The target is an HxlR family transcriptional regulator from Streptomyces: MASRRTQDTNVCGVTAAISVIDGKWKTWLLWLLESGPRRPGELRRELPGISEKVLSQALREMVEDGLVHREAHDVLPPKTVYSLTDSGRELSGLLGPLSDWGHRRLDRLAEARTAS

The starting design is a 93-residue minibinder: MSRFQQMKAILRGLLPLRPDLPEMTSAEVFRGAVSYLVANDRAFFEELAEEAREEDGSDASDEEKVVVLLKGQVGPYGMQRAVEEVVAEAEAQ

This is the structural model for those sequences.
């Protein structure tokens, strides 16, 4: 039986949280979806440098992890819309303060370099 | 200065030229920041372009490469915080 990504319940909570935002794109996707549902083309236009394959894989993983909801419309042409779940929105709200902490650390490191 | 503080400095210069900054999309913010540098601090833009070329060997323009570099180094929450702080500073003046 193949192990599912991020399904291990025998890890600490910080490890679990970090595991669902791995790579360079998932925090951007959480942030972009805070303002409302988006189609893949809209997300790609906000993320220069991301390929369709990488975007699709990141979104699939985020759906599997319960952060993003995928809504597919059976119309022609087919339309897919992504939105945050309640869980995804909650996690996104925690990333702001974490980012603030990280930037203060980087400020301290930059100051230490110029002072020495 | 950290990249975050450098981004704030850029946005302080951009805001008088683009008072719609708080309403911009992330793409607009970073493109606006880079355009501001090209026009107003070419030396710093060239430093960033050199760094961006080291990390990105694609055929993209230097401006596009610097946009990608800054997005990765500032991040979405950092960008949002930088805009909020710069706007708040301006409103307090």
């Amino acid at each position: 039986m193949a192990s599912r990504r991020t399904q291990d319940t025998n890890v600490c909570g910080v490890t679990a949280a970090i595991s669902v935002i791995d790579g360079k794109w998932k925090t951007w996707l959480l942030w972009l979806l805070e303002s409302g549902p988006r189609r893949p083309g809209e997300l790609r236009r906000e993320l220069p440098g991301i390929s369709e394959k990488v975007l699709s894989q990141a979104l699939r993983e985020m759906v599997e992890d319960g952060l993003v909801h995928r809504e597919a419309h059976d119309v022609l042409p087919p339309k897919t819309v992504y939105s945050l779940t309640d869980s995804g929105r909650e996690l996104s709200g925690l990333l702001g303060p974490l980012s603030d902490w990280g930037h203060r650390r980087l400020d301290r490191l930059a100051e230490a370099r110029t002072a020495s | 200065m950290s990249r975050f503080q450098q981004m704030k400095a850029i946005l302080r210069g951009l805001l008088p030229l683009r008072p719609d900054l708080p309403e911009m999309t992330s793409a607009e913010v970073f493109r606006g920041a880079v355009s501001y540098l090209v026009a107003n601090d070419r030396a710093f833009f060239e430093e960033l372009a050199e760094e961006a070329r080291e990390e990105d060997g694609s055929d993209a323009s230097d401006e596009e490469k610097v946009v990608v570099l800054l997005k990765g180094q500032v991040g979405p929450y950092g960008m949002q915080r930088a805009v909020e702080e710069v706007v708040a500073e301006a409103e307090a003046q």

The site centres on a target helix bearing Trp28 and Trp31. To one side lie Arg45, Glu46 and a loop containing Leu47 and Pro48; to the other, a helical stretch runs from Ser92 to Ala110. The binder meets the tryptophans with helices 2, 4 and 5, and reaches the target's His103 and Asp107 with its N-terminal end. All structures are modelled, and every verdict on binding is a prediction drawn from them, not a measurement.

Each round makes substitutions in the best binder so far, called the working design, and is judged against it.

The first round, Ala27Asn in helix 2, is predicted to be advantageous. Alanine hydrogen-bonds to the target's Glu46 through its backbone. Asparagine packs against Glu46 and forms a hydrogen bond to the backbone of the target's Arg45, so its polar amide may suit this edge of the site. The working design now includes Asn27.

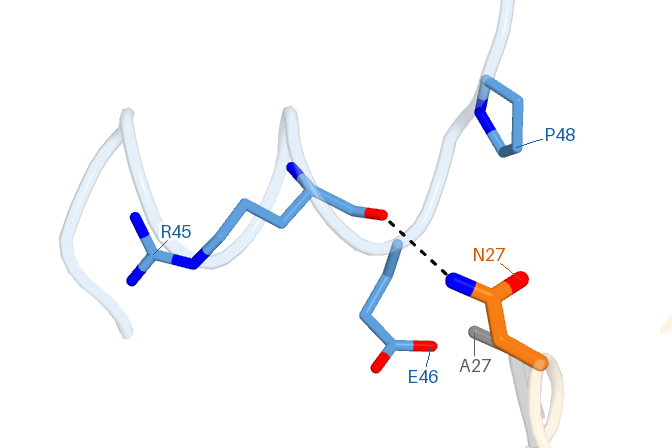
Ala27Asn beside the target's Arg45, Glu46 and Pro48, with the old side chain in gray, the new one in orange and target residues in blue. These views use one predicted model apiece and draw its polar contacts as dashes; the description keeps to bonds found in a majority of the models.

Round 2 combines Met1Tyr with Phe4His and is expected to give a weaker binder. Either residue at position 1 only grazes the target's Ala110. His4, in helix 1, keeps phenylalanine's packing against the target's His103 and adds a hydrogen bond to it. These contacts do not explain the setback, and neither substitution is kept.

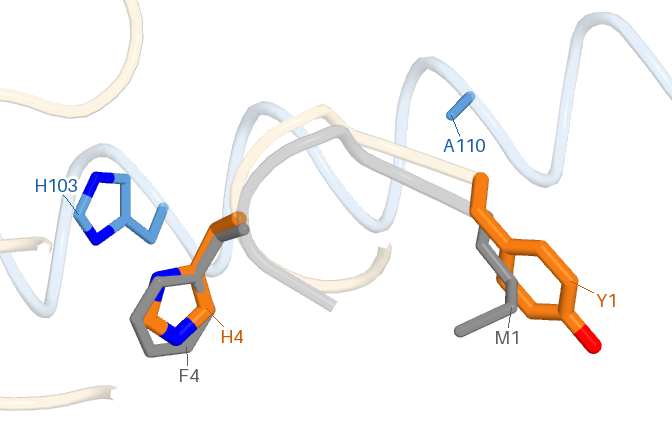
Met1Tyr and Phe4His with the target's His103 and Ala110.

In round 3, Pro76Leu is predicted to be severely damaging. Proline sits at the start of helix 5, against the target's Trp28 and Trp31. With leucine, the binder cannot be placed reliably on the target. A longer, branched side chain may fit poorly where the compact ring lay.

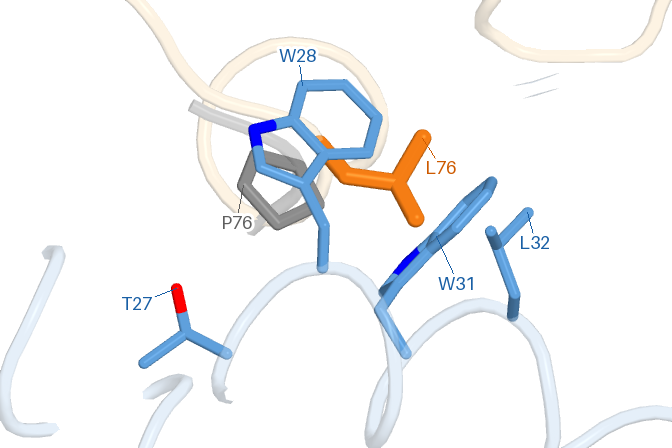
Pro76Leu, laid onto the earlier design's pose, with the target's Thr27, Trp28, Trp31 and Leu32.

Pro76Ser, in round 4, is also expected to make a far weaker binder, and again the modelled placement is uncertain. Since serine is small, bulk cannot be the whole explanation. Proline both stacks well on aromatic rings and restrains the backbone, and either property could matter. Pro76 stays.

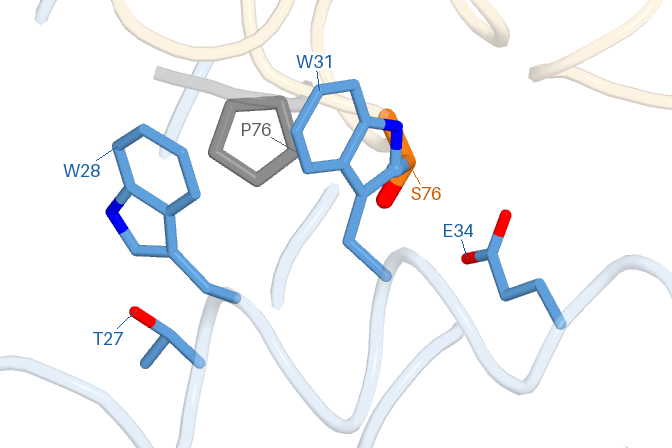
Pro76Ser near the target's Thr27, Trp28, Trp31 and Glu34.

Round 5 brings Lys71Met to helix 4, a substitution predicted to be advantageous. Lysine packs on the target's Trp28 and hydrogen-bonds to the backbone of Glu46. Methionine gives up that bond but touches Trp28, Leu47 and Pro48, while its backbone hydrogen-bonds to Trp28. A flexible, uncharged chain probably suits this hydrophobic cluster better than a charged one. Met71 joins Asn27 in the working design.

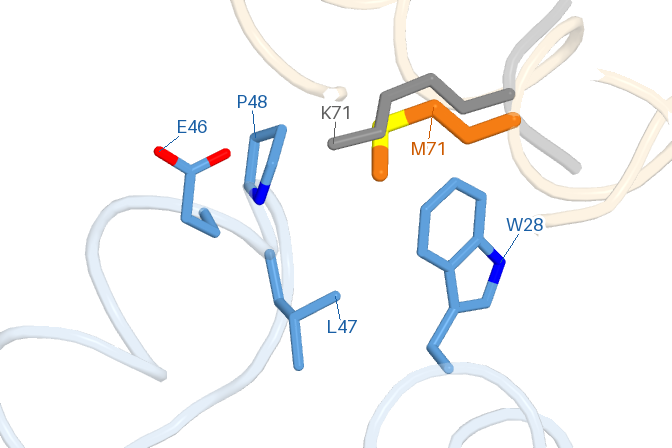
Lys71Met among the target's Trp28, Glu46, Leu47 and Pro48.

Phe4Tyr, in round 6, is predicted to be tolerated, with no clear gain or loss. Both rings rest against the target's His103, and the added hydroxyl finds no partner on the target. The working design retains phenylalanine.

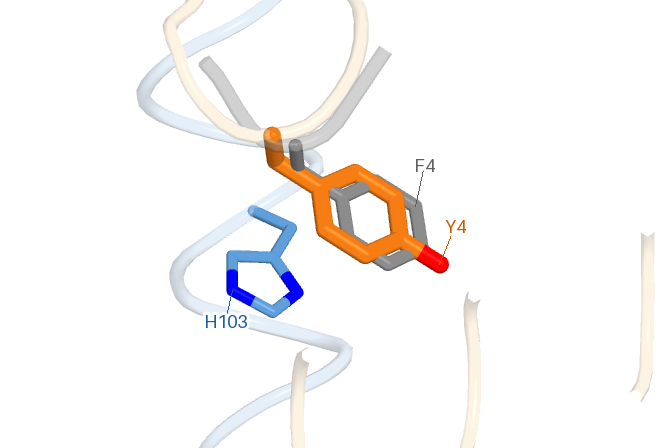
Phe4Tyr next to the target's His103.

Round 7 pairs Pro76Ala with Tyr77Arg, and a much weaker binder is expected. Alanine still touches both target tryptophans but loses proline's contact with Thr27. Tyr77 packs on the target's Trp31, Leu95 and Gly96 and hydrogen-bonds to Ser92; arginine trades Leu95 for Ser99 and adds a salt bridge to Glu34. Losing proline could account for the result, but the two effects cannot be separated, and both substitutions are dropped.

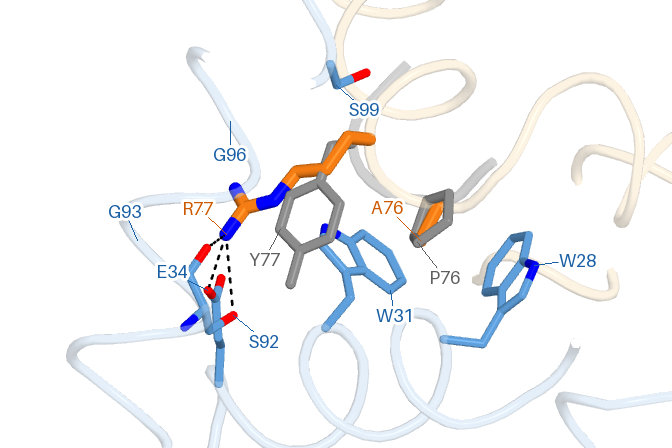
Pro76Ala and Tyr77Arg with the target's Trp28, Trp31, Glu34, Ser92, Gly96 and Ser99.

Together, Val68Lys and Pro76Met in round 8 are predicted to be highly damaging. Val68, in helix 4, had leaned on the target's Pro48, and Pro76 on Thr27 and the tryptophans. The variant has no dependable bound position from which to read new contacts. With proline also gone, little can be inferred about lysine at 68, and the pair is discarded.

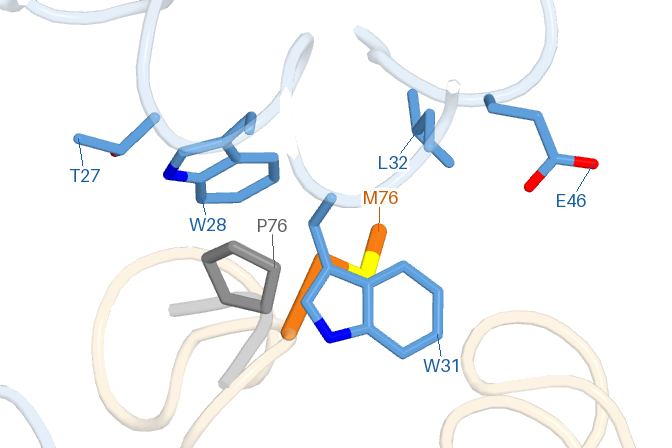
Pro76Met with the target's Thr27, Trp28, Trp31, Leu32 and Glu46.

For Gln80Ile, in round 9, the expectation is a far weaker binder. This helix 5 glutamine both packs against the target's Trp31 and hydrogen-bonds to it. Isoleucine preserves only the packing, and the binder's Asn27 also loses a backbone bond to the target's Glu46. Trp31 appears to need a polar partner as well as hydrophobic cover, so Gln80 remains.

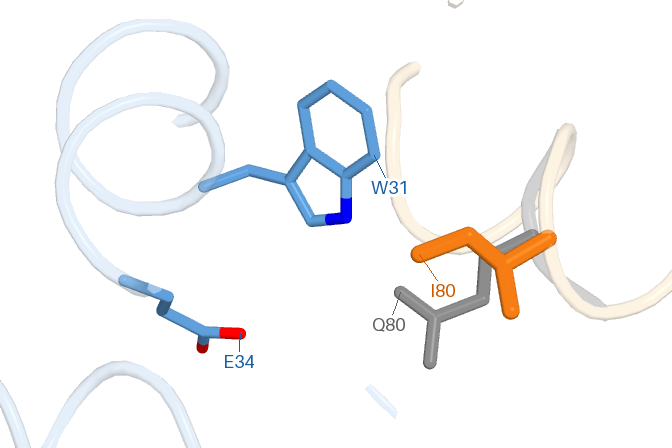
Gln80Ile beside the target's Trp31 and Glu34.

Round 10 tests Thr25Lys with Arg81Tyr, a combination predicted to be damaging. In the loop before helix 2, lysine makes fuller contact with the target's Glu46 than threonine does. In helix 5, however, arginine's salt bridge to the target's Asp100 gives way to a glancing touch from tyrosine. The lost charge pair is a plausible cause, though it is not tested alone. Neither substitution goes forward.

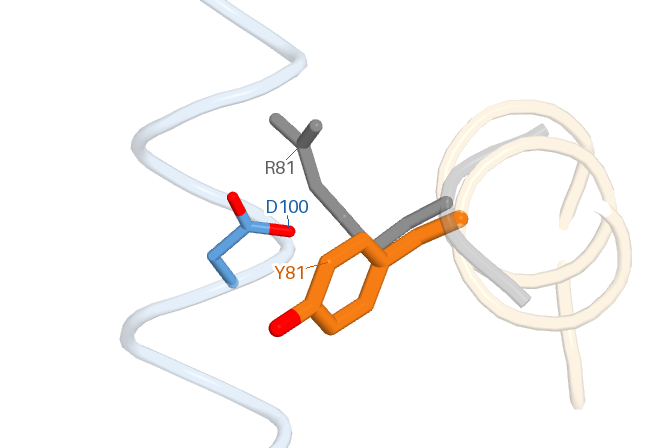
Arg81Tyr opposite the target's Asp100.

Val67Ala and Gln80Phe, made together in round 11, are expected to weaken binding greatly. Alanine loses valine's marginal contact with the target's Pro48. Phenylalanine packs on the target's Trp31 but, like isoleucine, cannot supply glutamine's hydrogen bond. This fits round 9, although Ala67 may share the blame, and the pair is set aside.

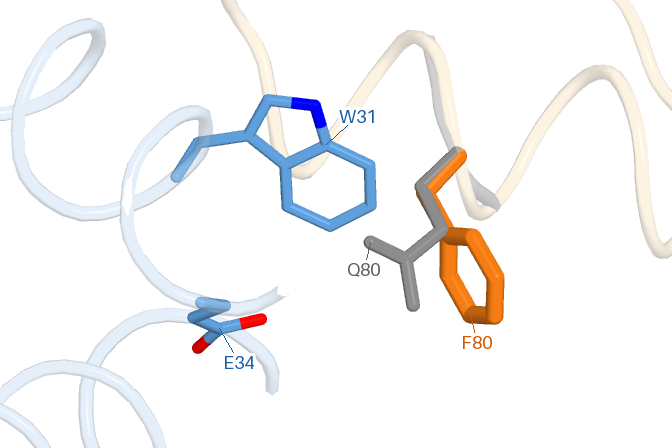
Gln80Phe with the target's Trp31 and Glu34.

In round 12, Met71Phe is expected to yield a weaker binder. The ring keeps methionine's contacts with the target's Trp28, Leu47 and Pro48 and reaches Trp25 too. Touching more residues need not mean fitting better: a rigid ring may settle into this cluster less comfortably than a flexible chain. Met71 is retained.

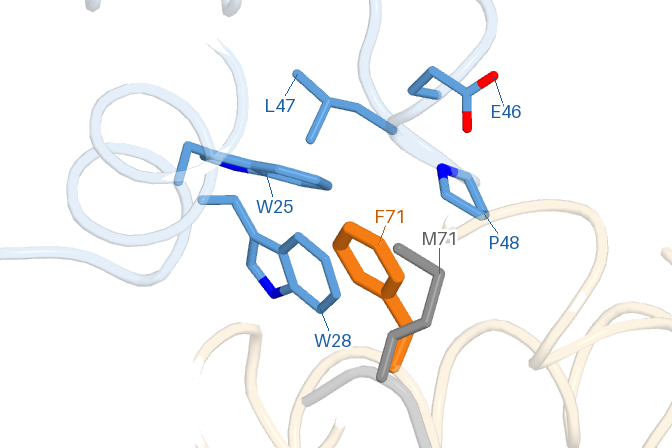
Met71Phe among the target's Trp25, Trp28, Glu46, Leu47 and Pro48.

Round 13 combines Asn27Ala with Ala82Ile and is predicted to be advantageous. Position 27 gives up its hydrogen bonds to the target's Arg45 and Glu46, and the restored alanine packs on Glu46 and Pro48. The binder's Arg31 and Val67 also settle against Pro48, while its Ser26 bonds to the Glu46 backbone but leaves the target's Trp31.

Neither residue at position 82, in helix 5, makes steady contact with the target, so any effect of isoleucine is probably indirect, perhaps through the binder's own packing. Asparagine was favored in round 1, but in a different sequence, and neither substitution can be credited alone here. The working design now carries Ala27, Met71 and Ile82.

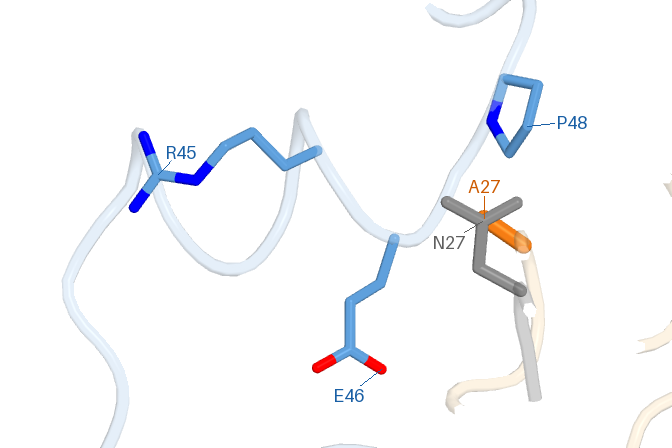
Asn27Ala beside the target's Arg45, Glu46 and Pro48.

Pro76Val, in round 14, is predicted to be very damaging. Valine is close to proline in size and still touches both target tryptophans, but it misses Thr27. The target's Trp28 also loses its packing with the binder's Ser26 and Met79 and its bond to the Met71 backbone. Proline, which is kept, seems to help seat the surrounding interface.

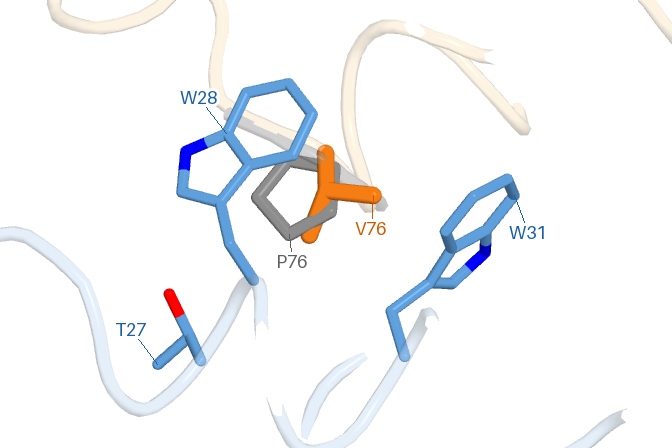
Pro76Val with the target's Thr27, Trp28 and Trp31.

A far weaker binder is expected from Gly75Phe in round 15. Glycine, in the loop leading into helix 5, just brushes the target's Trp28, and phenylalanine makes only faint contact with Thr27 and Trp28. The contacts explain little, but the turn may need glycine's backbone freedom, and it is left unchanged.

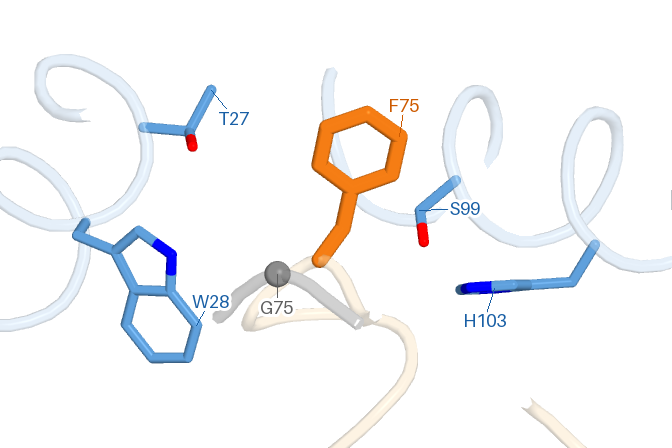
Gly75Phe near the target's Thr27, Trp28, Ser99 and His103.

Round 16, Gly78Asn in helix 5, is predicted to be severely damaging. Asparagine turns glycine's slight contact with the target's Ser99 into a hydrogen bond, which does not account for the loss. There may be too little room for a side chain where the helix approaches the target. Gly78 stays.

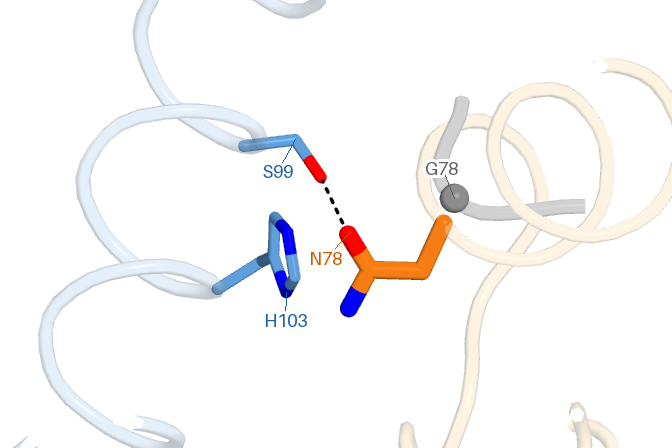
Gly78Asn facing the target's Ser99 and His103.

With Tyr77Met, in round 17, the design is expected to bind more weakly. Methionine keeps contact with the target's Leu95 and Gly96 and adds Ser99, but loses the packing on Trp31 and the hydrogen bond to Ser92. Tyrosine is retained, its advantage probably lying in a broad ring tipped with a hydroxyl.

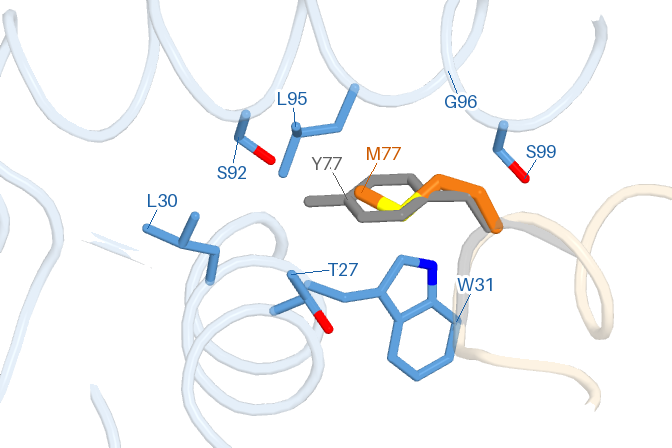
Tyr77Met with the target's Thr27, Leu30, Trp31, Ser92, Leu95, Gly96 and Ser99.

Val67Met, in round 18, is predicted to be damaging. Both side chains pack on the target's Pro48 from helix 4, but with methionine the binder's Arg31 loses its own contact there. The longer chain may crowd that neighbour, and it is not adopted.

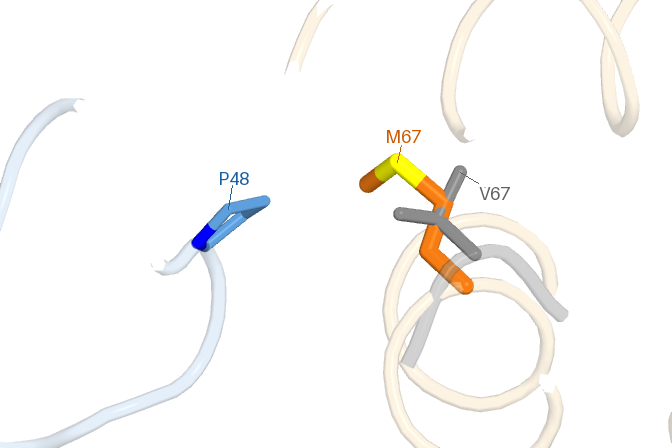
Val67Met against the target's Pro48.

The best design overall comes from round 13 and differs from the start only by Lys71Met and Ala82Ile. Its interface is modelled with confidence, and it is expected to be a much stronger binder than the starting design.

Its sequence is: MSRFQQMKAILRGLLPLRPDLPEMTSAEVFRGAVSYLVANDRAFFEELAEEAREEDGSDASDEEKVVVLLMGQVGPYGMQRIVEEVVAEAEAQ

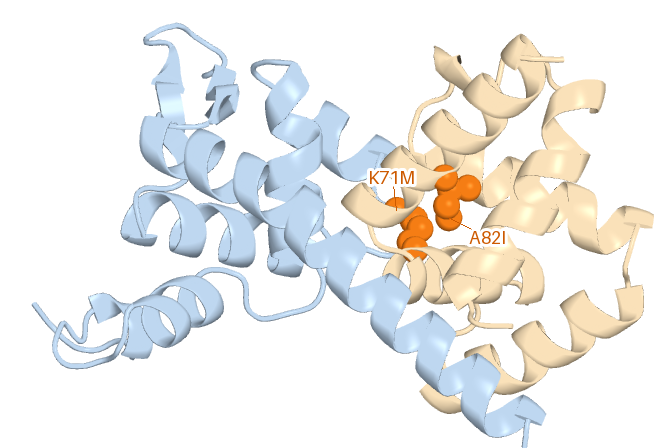
The final complex, with the target in pale blue, the binder in pale orange and the side chains that differ from the start as orange spheres.

For this target, the predictions favor a close fit around Trp28 and Trp31, supplied largely by the start of the binder's helix 5. They favor proline at 76, glycines at 75 and 78, an aromatic residue with a hydroxyl at 77, and at 80 a glutamine able to hydrogen-bond to the target's Trp31. At 71, flexible, hydrophobic methionine suits the target's Trp28, Leu47 and Pro48 better than lysine or phenylalanine.

Around that centre, the models favor compact valine at 67 against the target's Pro48 and accept phenylalanine or tyrosine at 4 against its His103. Arg81 opposite the target's Asp100, and Ala27 together with Ile82, have support only from paired substitutions. The substitutions predicted to be most worth avoiding replace Pro76, add side chains at the two glycines or make position 80 purely hydrophobic, and an extra contact or hydrogen bond is not enough on its own to signal a better design.